Designing a minibinder against a bacterial cysteine dioxygenase

The target was cysteine dioxygenase from unclassified Betaproteobacteria.

Target sequence: MNPIHPDLAPLARIAKTFSREFRTTGKVTDLGSVLREAVGEKRGWLRAEHRVGDPERYMRHLVYVDPDDDFVITAITWLPEQQSPVHGHYVWCAYGIAEGELTEEQFRAPGALLEPLGTKVLRAGEIADLDLGGPIYHRVSNRSSRPLVSLHVYGVAADRLTTGINRLYAEA

Starting minibinder: MRRYRPVDRDKPEYQENFRIVSPNGNVLYSRFIRNPDGGASWEFRFRAADEDEFEEVEVEFESDEAAAESFRRGLEAFRELDR

All structures and binding outcomes here were computed, with each outcome judged from a predicted interface, and none was measured.

Round 1. We began with Pro6Leu + Val7Met + Pro23Tyr. The binder's Pro6 had rested on target Tyr169, Val7 on target Leu168 through Ala170, and Pro23 on target Pro3. Predicted affinity was much lower, so the starting design remained the incumbent. Leu6 and Met7 kept the old contacts and Tyr23 hydrogen-bonded to target Asn2, but binder residues 14, 16 and 17 lost polar contacts. Removing two prolines may have loosened the backbone, though no single substitution could be blamed.

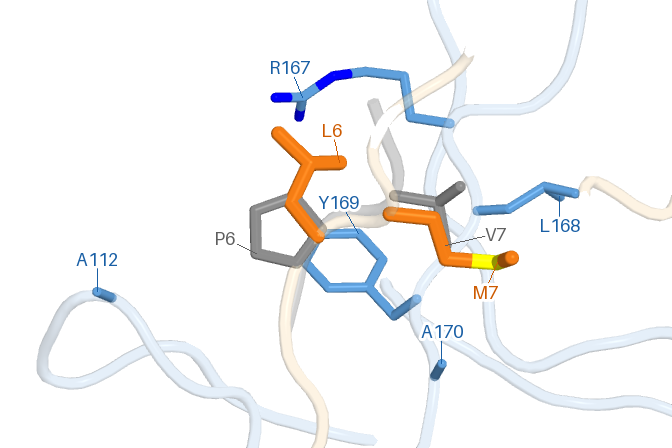
Val7Met and Pro6Leu beside target Arg167 through Ala170, with old side chains in gray, new ones in orange and target residues in blue. Only one of the repeated predictions is pictured each time, with dashes for its possible hydrogen bonds; the text counts only contacts that most of the models share.

Round 2. Next came Val7Ala + Tyr14Gln + Gln15Ile. Val7 had paired its backbone with target Leu168, Tyr14 had lain against target Thr162, Thr163 and Leu168, and Gln15 against target Arg57. This design was predicted to bind more tightly and became the incumbent. All three positions kept their hydrogen bonds to the target, although Ala7 and Gln14 buried against less of it. Binder Asp8 gained a hydrogen bond to target Tyr90. Smaller side chains may have let this stretch settle better, but the credit belonged to the set.

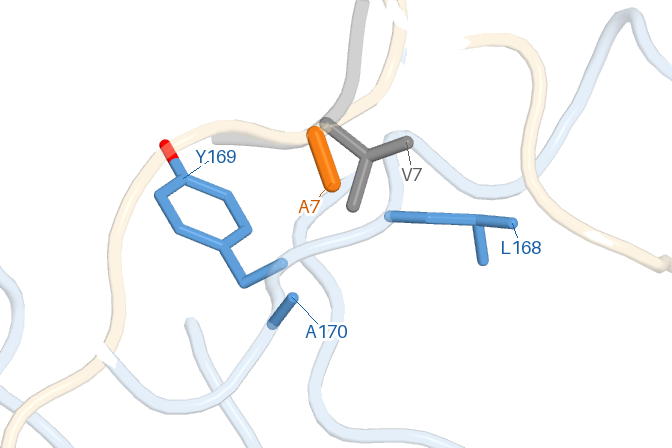
Val7Ala next to target Leu168, Tyr169 and Ala170.

Round 3. Ala7Arg replaced a methyl group that touched target Tyr169 and Ala170. Predicted affinity was essentially unchanged, and the alanine stayed. Arg7 kept the backbone bond to target Leu168 and added packing there, while binder Asp8 lost its own backbone bond to that residue. The position evidently had room for a long, flexible side chain but gained nothing overall from it.

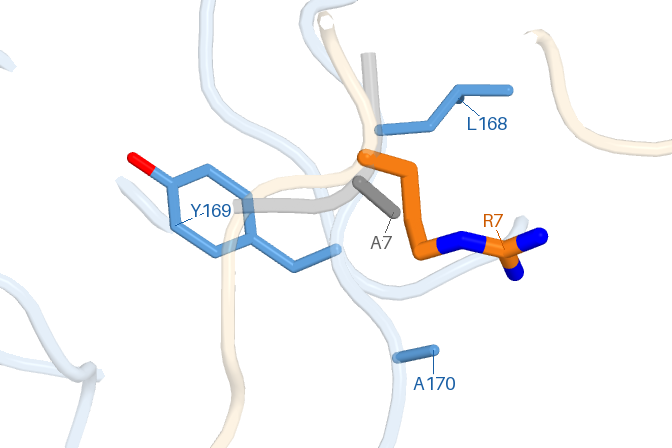
Ala7Arg with target Leu168 through Ala170.

Round 4. Arg19Gln + Ile20His + Phe32Leu altered the binder's second and third strands. Arg19 had stretched across target Val52, Met59 and His61, Ile20 had met target Leu62, and Phe32 had covered target Thr162 and Thr163. The variant was predicted to bind far more weakly and was discarded. Gln19 preserved the backbone pairing with target Arg60 and Leu62, but its side chain reached only His61. His20 scarcely grazed target Leu62, and Leu32 lost target Thr163. Strand pairing probably needed the surrounding side-chain packing as well.

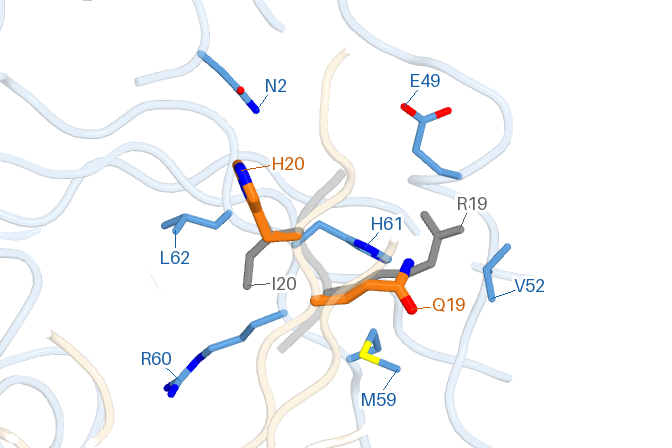
Arg19Gln and Ile20His near target Val52 and Met59 through Leu62.

Round 5. In Pro6Glu + Ile15Arg + Ala68Gln, the outgoing residues had touched target Tyr169, Arg57 and, marginally, Asp159, respectively. Predicted affinity was lower, and the incumbent stood. Glu6 formed a salt bridge with target Arg167, Arg15 stayed on target Arg57, and Gln68 hydrogen-bonded to target Thr163. However, binder Ala7 slipped off target Tyr169 and Ala170. Exposed polar contacts often gain little over contact with water, and these perhaps failed to repay the loss of the proline's rigidity.

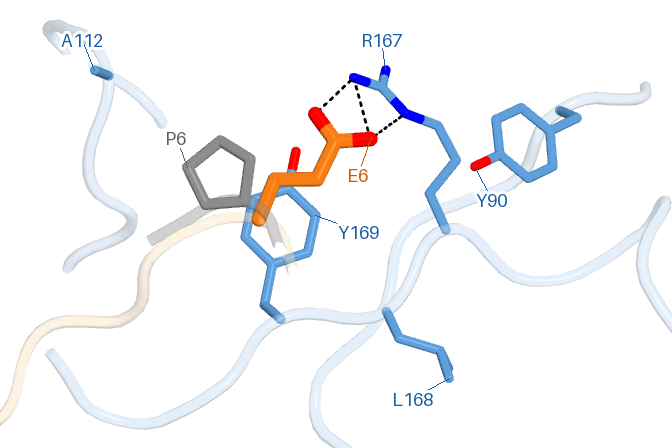
Pro6Glu near target Arg167, Leu168 and Tyr169.

Round 6. We then came to Arg2Leu + Arg5Ala + Ile15Met. Arg2 had formed a salt bridge with target Glu171, despite lying near the like-charged target Arg139. Arg5 had leaned on target Ala170 and Ala172, and Ile15 on target Arg57. The result was a much lower predicted affinity, and the set was dropped. Leu2 found target Phe107 but gave up the salt bridge, Ala5 retained only its backbone bond, and Met15 behaved like the isoleucine. The likeliest cost was a poorer grip on the target's C-terminal end.

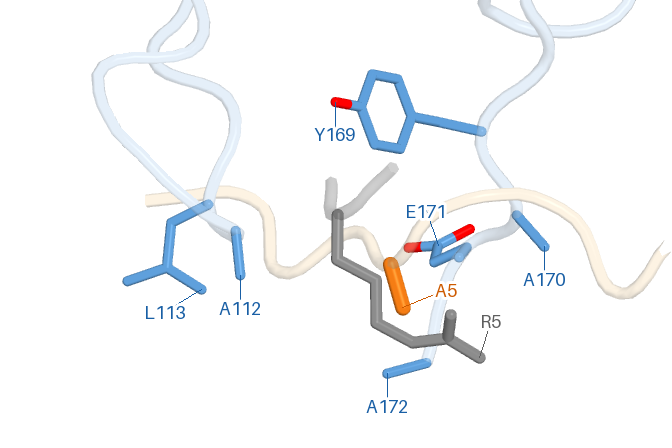
Arg5Ala alongside target Tyr169 through Ala172.

Round 7. The substitutions were Ile15Val + Glu16Asp + Leu75Pro. Ile15 had contacted target Arg57, Glu16 had bonded to target Tyr58 and Arg60, and Leu75 had reached from the binder's helix to target Leu62. Binding was predicted to be far weaker, so none was kept. Val15 nearly lost target Arg57, while Asp16 held the salt bridge to target Arg60 and traded Tyr58 for Thr162. Pro75 made no consistent contact. Since proline also interrupts a helix's hydrogen bonds, it was the natural suspect, although it was never tested alone.

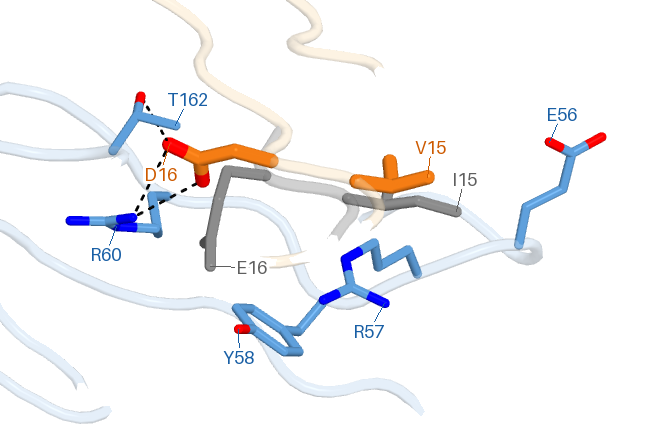
Glu16Asp and Ile15Val near target Arg57, Tyr58, Arg60 and Thr162.

Round 8. Arg79His changed a residue late in the binder's helix that had lain against target Val65. Predicted affinity was higher, and this became the new incumbent. His79 packed against target Met1 and hydrogen-bonded to its backbone. The compact ring may have suited the target's N-terminus, giving the end of the helix a new foothold.

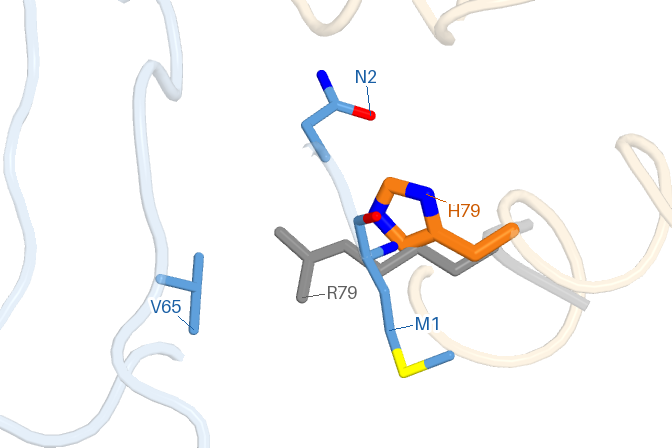
Arg79His with target Met1, Asn2 and Val65.

Round 9. Ser63Asn concerned a loop residue just before the binder's helix, with no persistent target contact. The predicted affinity hardly moved, and the serine was retained. Asn63 also stayed clear of the target, as might be expected when one small polar residue replaces another away from the interface.

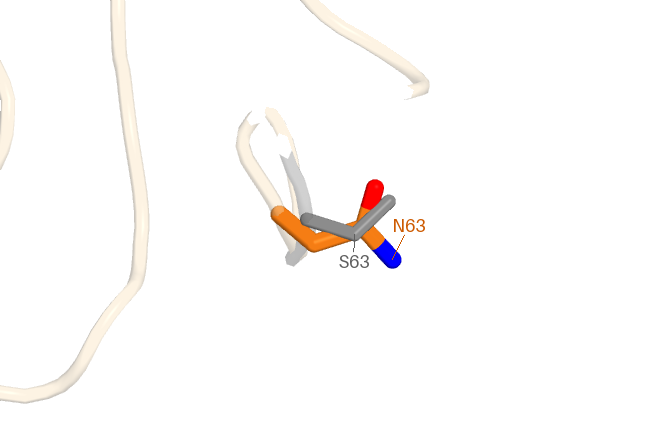
Ser63Asn, with no target residue near enough to be drawn.

Round 10. This round combined Ala7Tyr + Ile15Tyr + Phe32His. Ala7 had touched target Tyr169, Ile15 target Arg57, and Phe32 target Thr162 and Thr163. The design was predicted to bind much more weakly and was set aside. Tyr7 packed more broadly, but Tyr15 abandoned target Arg57 for Thr163, and His32 only brushed target Thr162. Binder Gln14 and Asn17 lost their hydrogen bonds to target Thr162 and Asp54. As in round 4, replacing Phe32 accompanied a large loss, suggesting that its broad nonpolar face mattered.

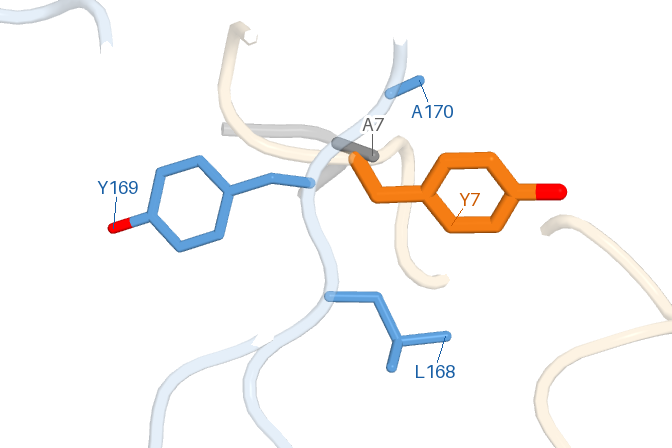
Ala7Tyr beside target Leu168, Tyr169 and Ala170.

Round 11. Ala7Trp + Pro23Thr + Asp64His followed. Ala7 had sat on target Tyr169, Pro23 on target Asn2, and Asp64 at the fringe of target Thr163. Predicted affinity came out far lower, leaving the incumbent in place. Trp7 kept its backbone bond but shifted its packing to target Leu168, Thr23 hydrogen-bonded to target Asn2, and His64 made no lasting contact. Binder Gln14 again lost its bond to target Thr162. These local changes did not readily explain so large a drop.

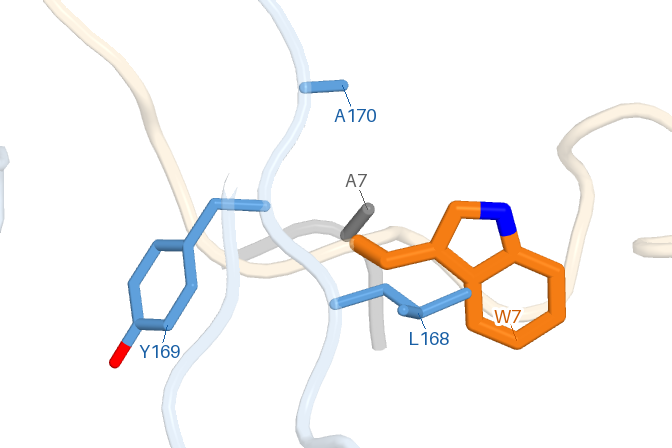
Ala7Trp against target Leu168 through Ala170.

Round 12. Asp64Gln, made alone, replaced the aspartate that just grazed target Thr163. The variant was predicted to bind more weakly and was rejected. Gln64 grazed the same residue, and distant binder Tyr4 lost its packing on target Tyr169, so the local contacts offered no explanation. Position 64 lay at the start of the helix, where a negative charge is generally stabilizing, and the aspartate may have served the binder's own fold.

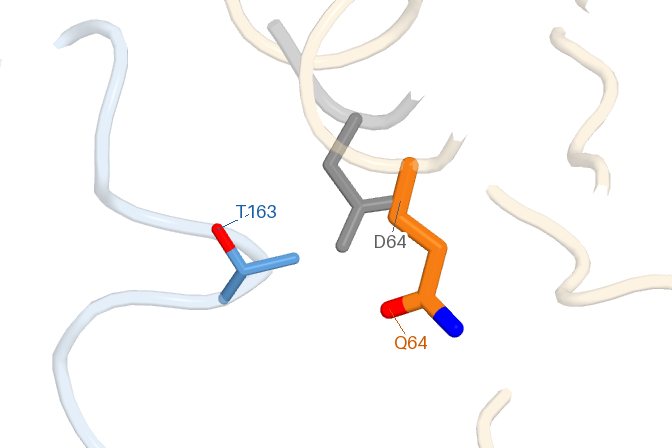
Asp64Gln near target Thr163.

Round 13. Asp64Leu put a hydrophobic side chain at that same marginal contact with target Thr163. Predicted affinity was again lower, and Asp64 stayed. Leu64 did not engage the target, and binder Gln14, Ile15 and Asn17 each lost an interaction. With both a neutral polar and a nonpolar replacement faring worse, the aspartate's charge looked like the useful feature.

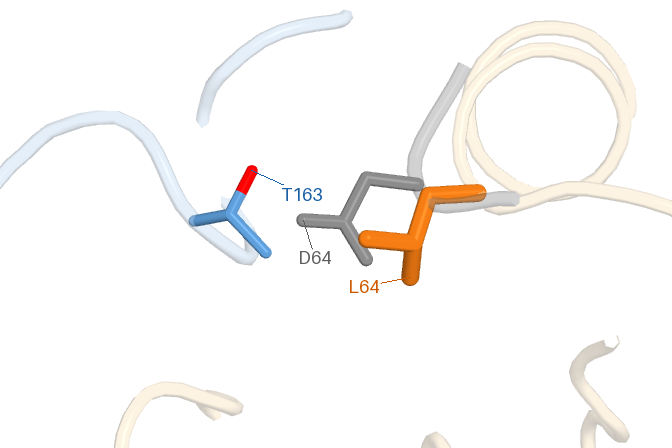
Asp64Leu near target Thr163.

Round 14. Arg3Asn shortened a residue that had packed against target Leu113 and Glu115 and paired its backbone with target Ala172. Binding was predicted to be about as tight as before, and the incumbent was kept. Asn3 lost target Glu115 but preserved the other interactions, so the arginine's length and charge appeared dispensable.

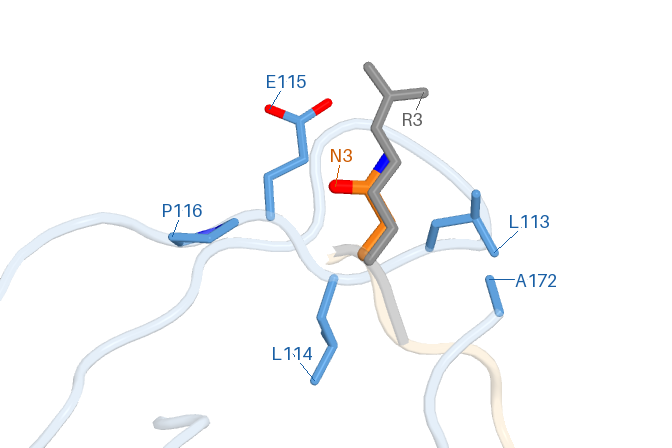
Arg3Asn with target Leu113 through Pro116 and Ala172.

Round 15. We turned to Ile15Arg + Phe18Ile + His79Ala. Ile15 had touched target Arg57, His79 target Met1, and Phe18 had nestled among target Arg60, Leu62, Leu161 and Thr162. Predicted affinity stayed roughly level, and the set was not adopted. Arg15 kept the old contacts, Ile18 reached only target Leu161, and Ala79 almost lost target Met1. New polar contacts, including binder Arg3 with target Glu115 and binder Tyr29 with target Asp54, may have compensated. Neither ring was therefore indispensable in this combination.

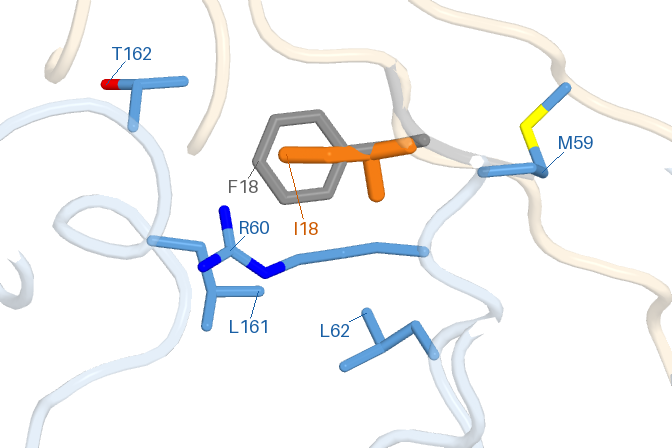
Phe18Ile among target Arg60, Leu62, Leu161 and Thr162.

Round 16. Arg5Glu + Tyr29Met + Asp64Phe replaced residues that had contacted target Ala170 and Ala172, target Met59 and, faintly, target Thr163, respectively. A far weaker interaction was predicted, and the incumbent remained. Glu5 kept the old contacts, Met29 drew away from target Met59, and Phe64 settled on target Thr162 and Thr163, where binder Gln14 and Phe32 each lost a contact. Phe64 may have crowded those residues while also removing the helpful aspartate. The charge reversal near target Glu171 could have contributed too.

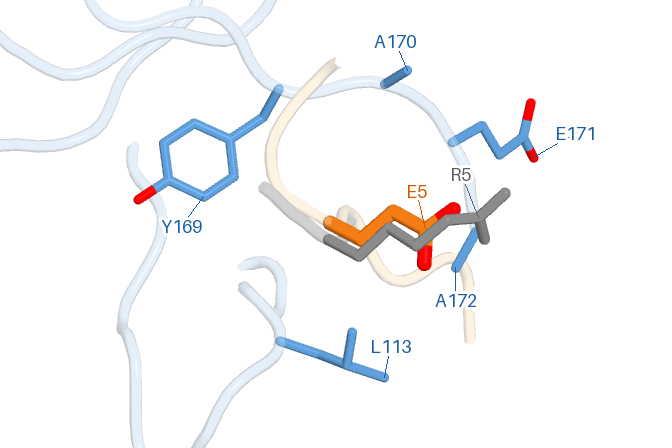
Arg5Glu beside target Tyr169 through Ala172.

Round 17. Gly74Ala added a methyl group within the binder's helix, at a position with no regular target contact. The design was predicted to bind more tightly and became the incumbent. Ala74 made no such contact either. Alanine favors a helix much more than glycine does, so it probably steadied the segment that presented Arg72, Leu75 and His79 to the target.

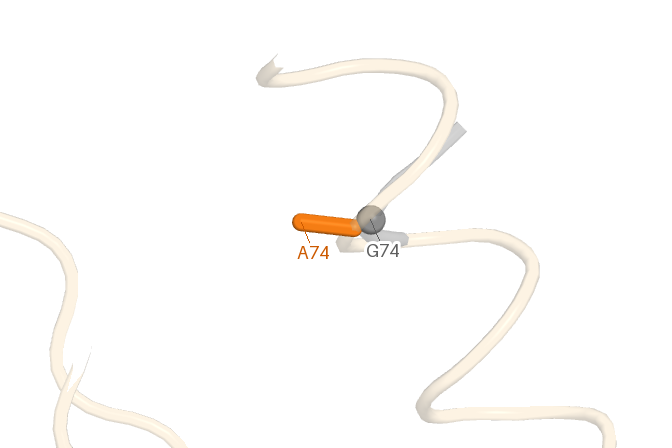
Gly74Ala, with no target residue within drawing range.

That design was the best overall, carrying Val7Ala + Tyr14Gln + Gln15Ile + Gly74Ala + Arg79His. Its interface was modelled with confidence, and its predicted affinity was much higher than that of the starting design.

Final minibinder: MRRYRPADRDKPEQIENFRIVSPNGNVLYSRFIRNPDGGASWEFRFRAADEDEFEEVEVEFESDEAAAESFRRALEAFHELDR

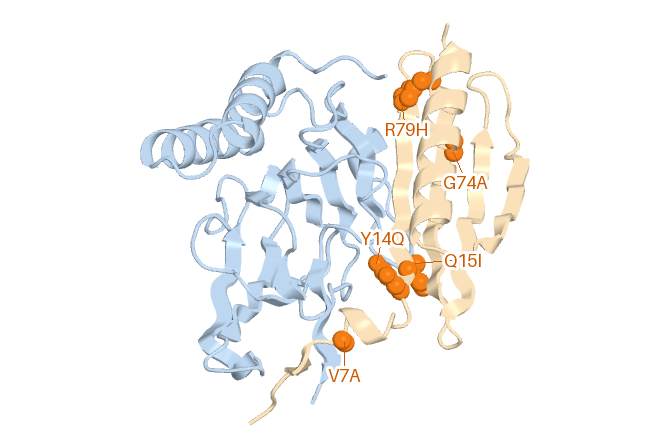
The final complex, with the target in pale blue, the binder in pale orange and the side chains that differ from the start as orange spheres.

Taken together, the predictions favored a binder that paired its backbone with two stretches of the target. Along target Leu168 through Ala172, the preferred design used binder residues 3 to 8, with a salt bridge from Arg2 to target Glu171, an aromatic Tyr4 against target Val86, Phe107 and Leu114, and Asp8 facing target Tyr90 and Arg167. Alanine sufficed at binder position 7, and arginine was tolerated there.

Along target Arg57 through Leu62, the predictions favored an acidic binder residue 16 for Arg60, a long Arg19 across Val52, Met59 and His61, Tyr29 on Met59, and nonpolar Ile20 and Leu75 on Leu62. At target Thr162 and Thr163, they favored binder Phe32 and a hydrogen bond from binder Gln14. Most of these preferences rested on modelled contacts and combined substitutions.

Single substitutions gave clearer support to the binder's helix: aspartate at 64, alanine at 74, and histidine over arginine at 79, beside target Met1. The predictions argued against removing Asp64 and, less directly, against proline within the helix, replacing Pro6 or Pro23, large aromatic residues at position 7, and trading established packing for new exposed polar contacts.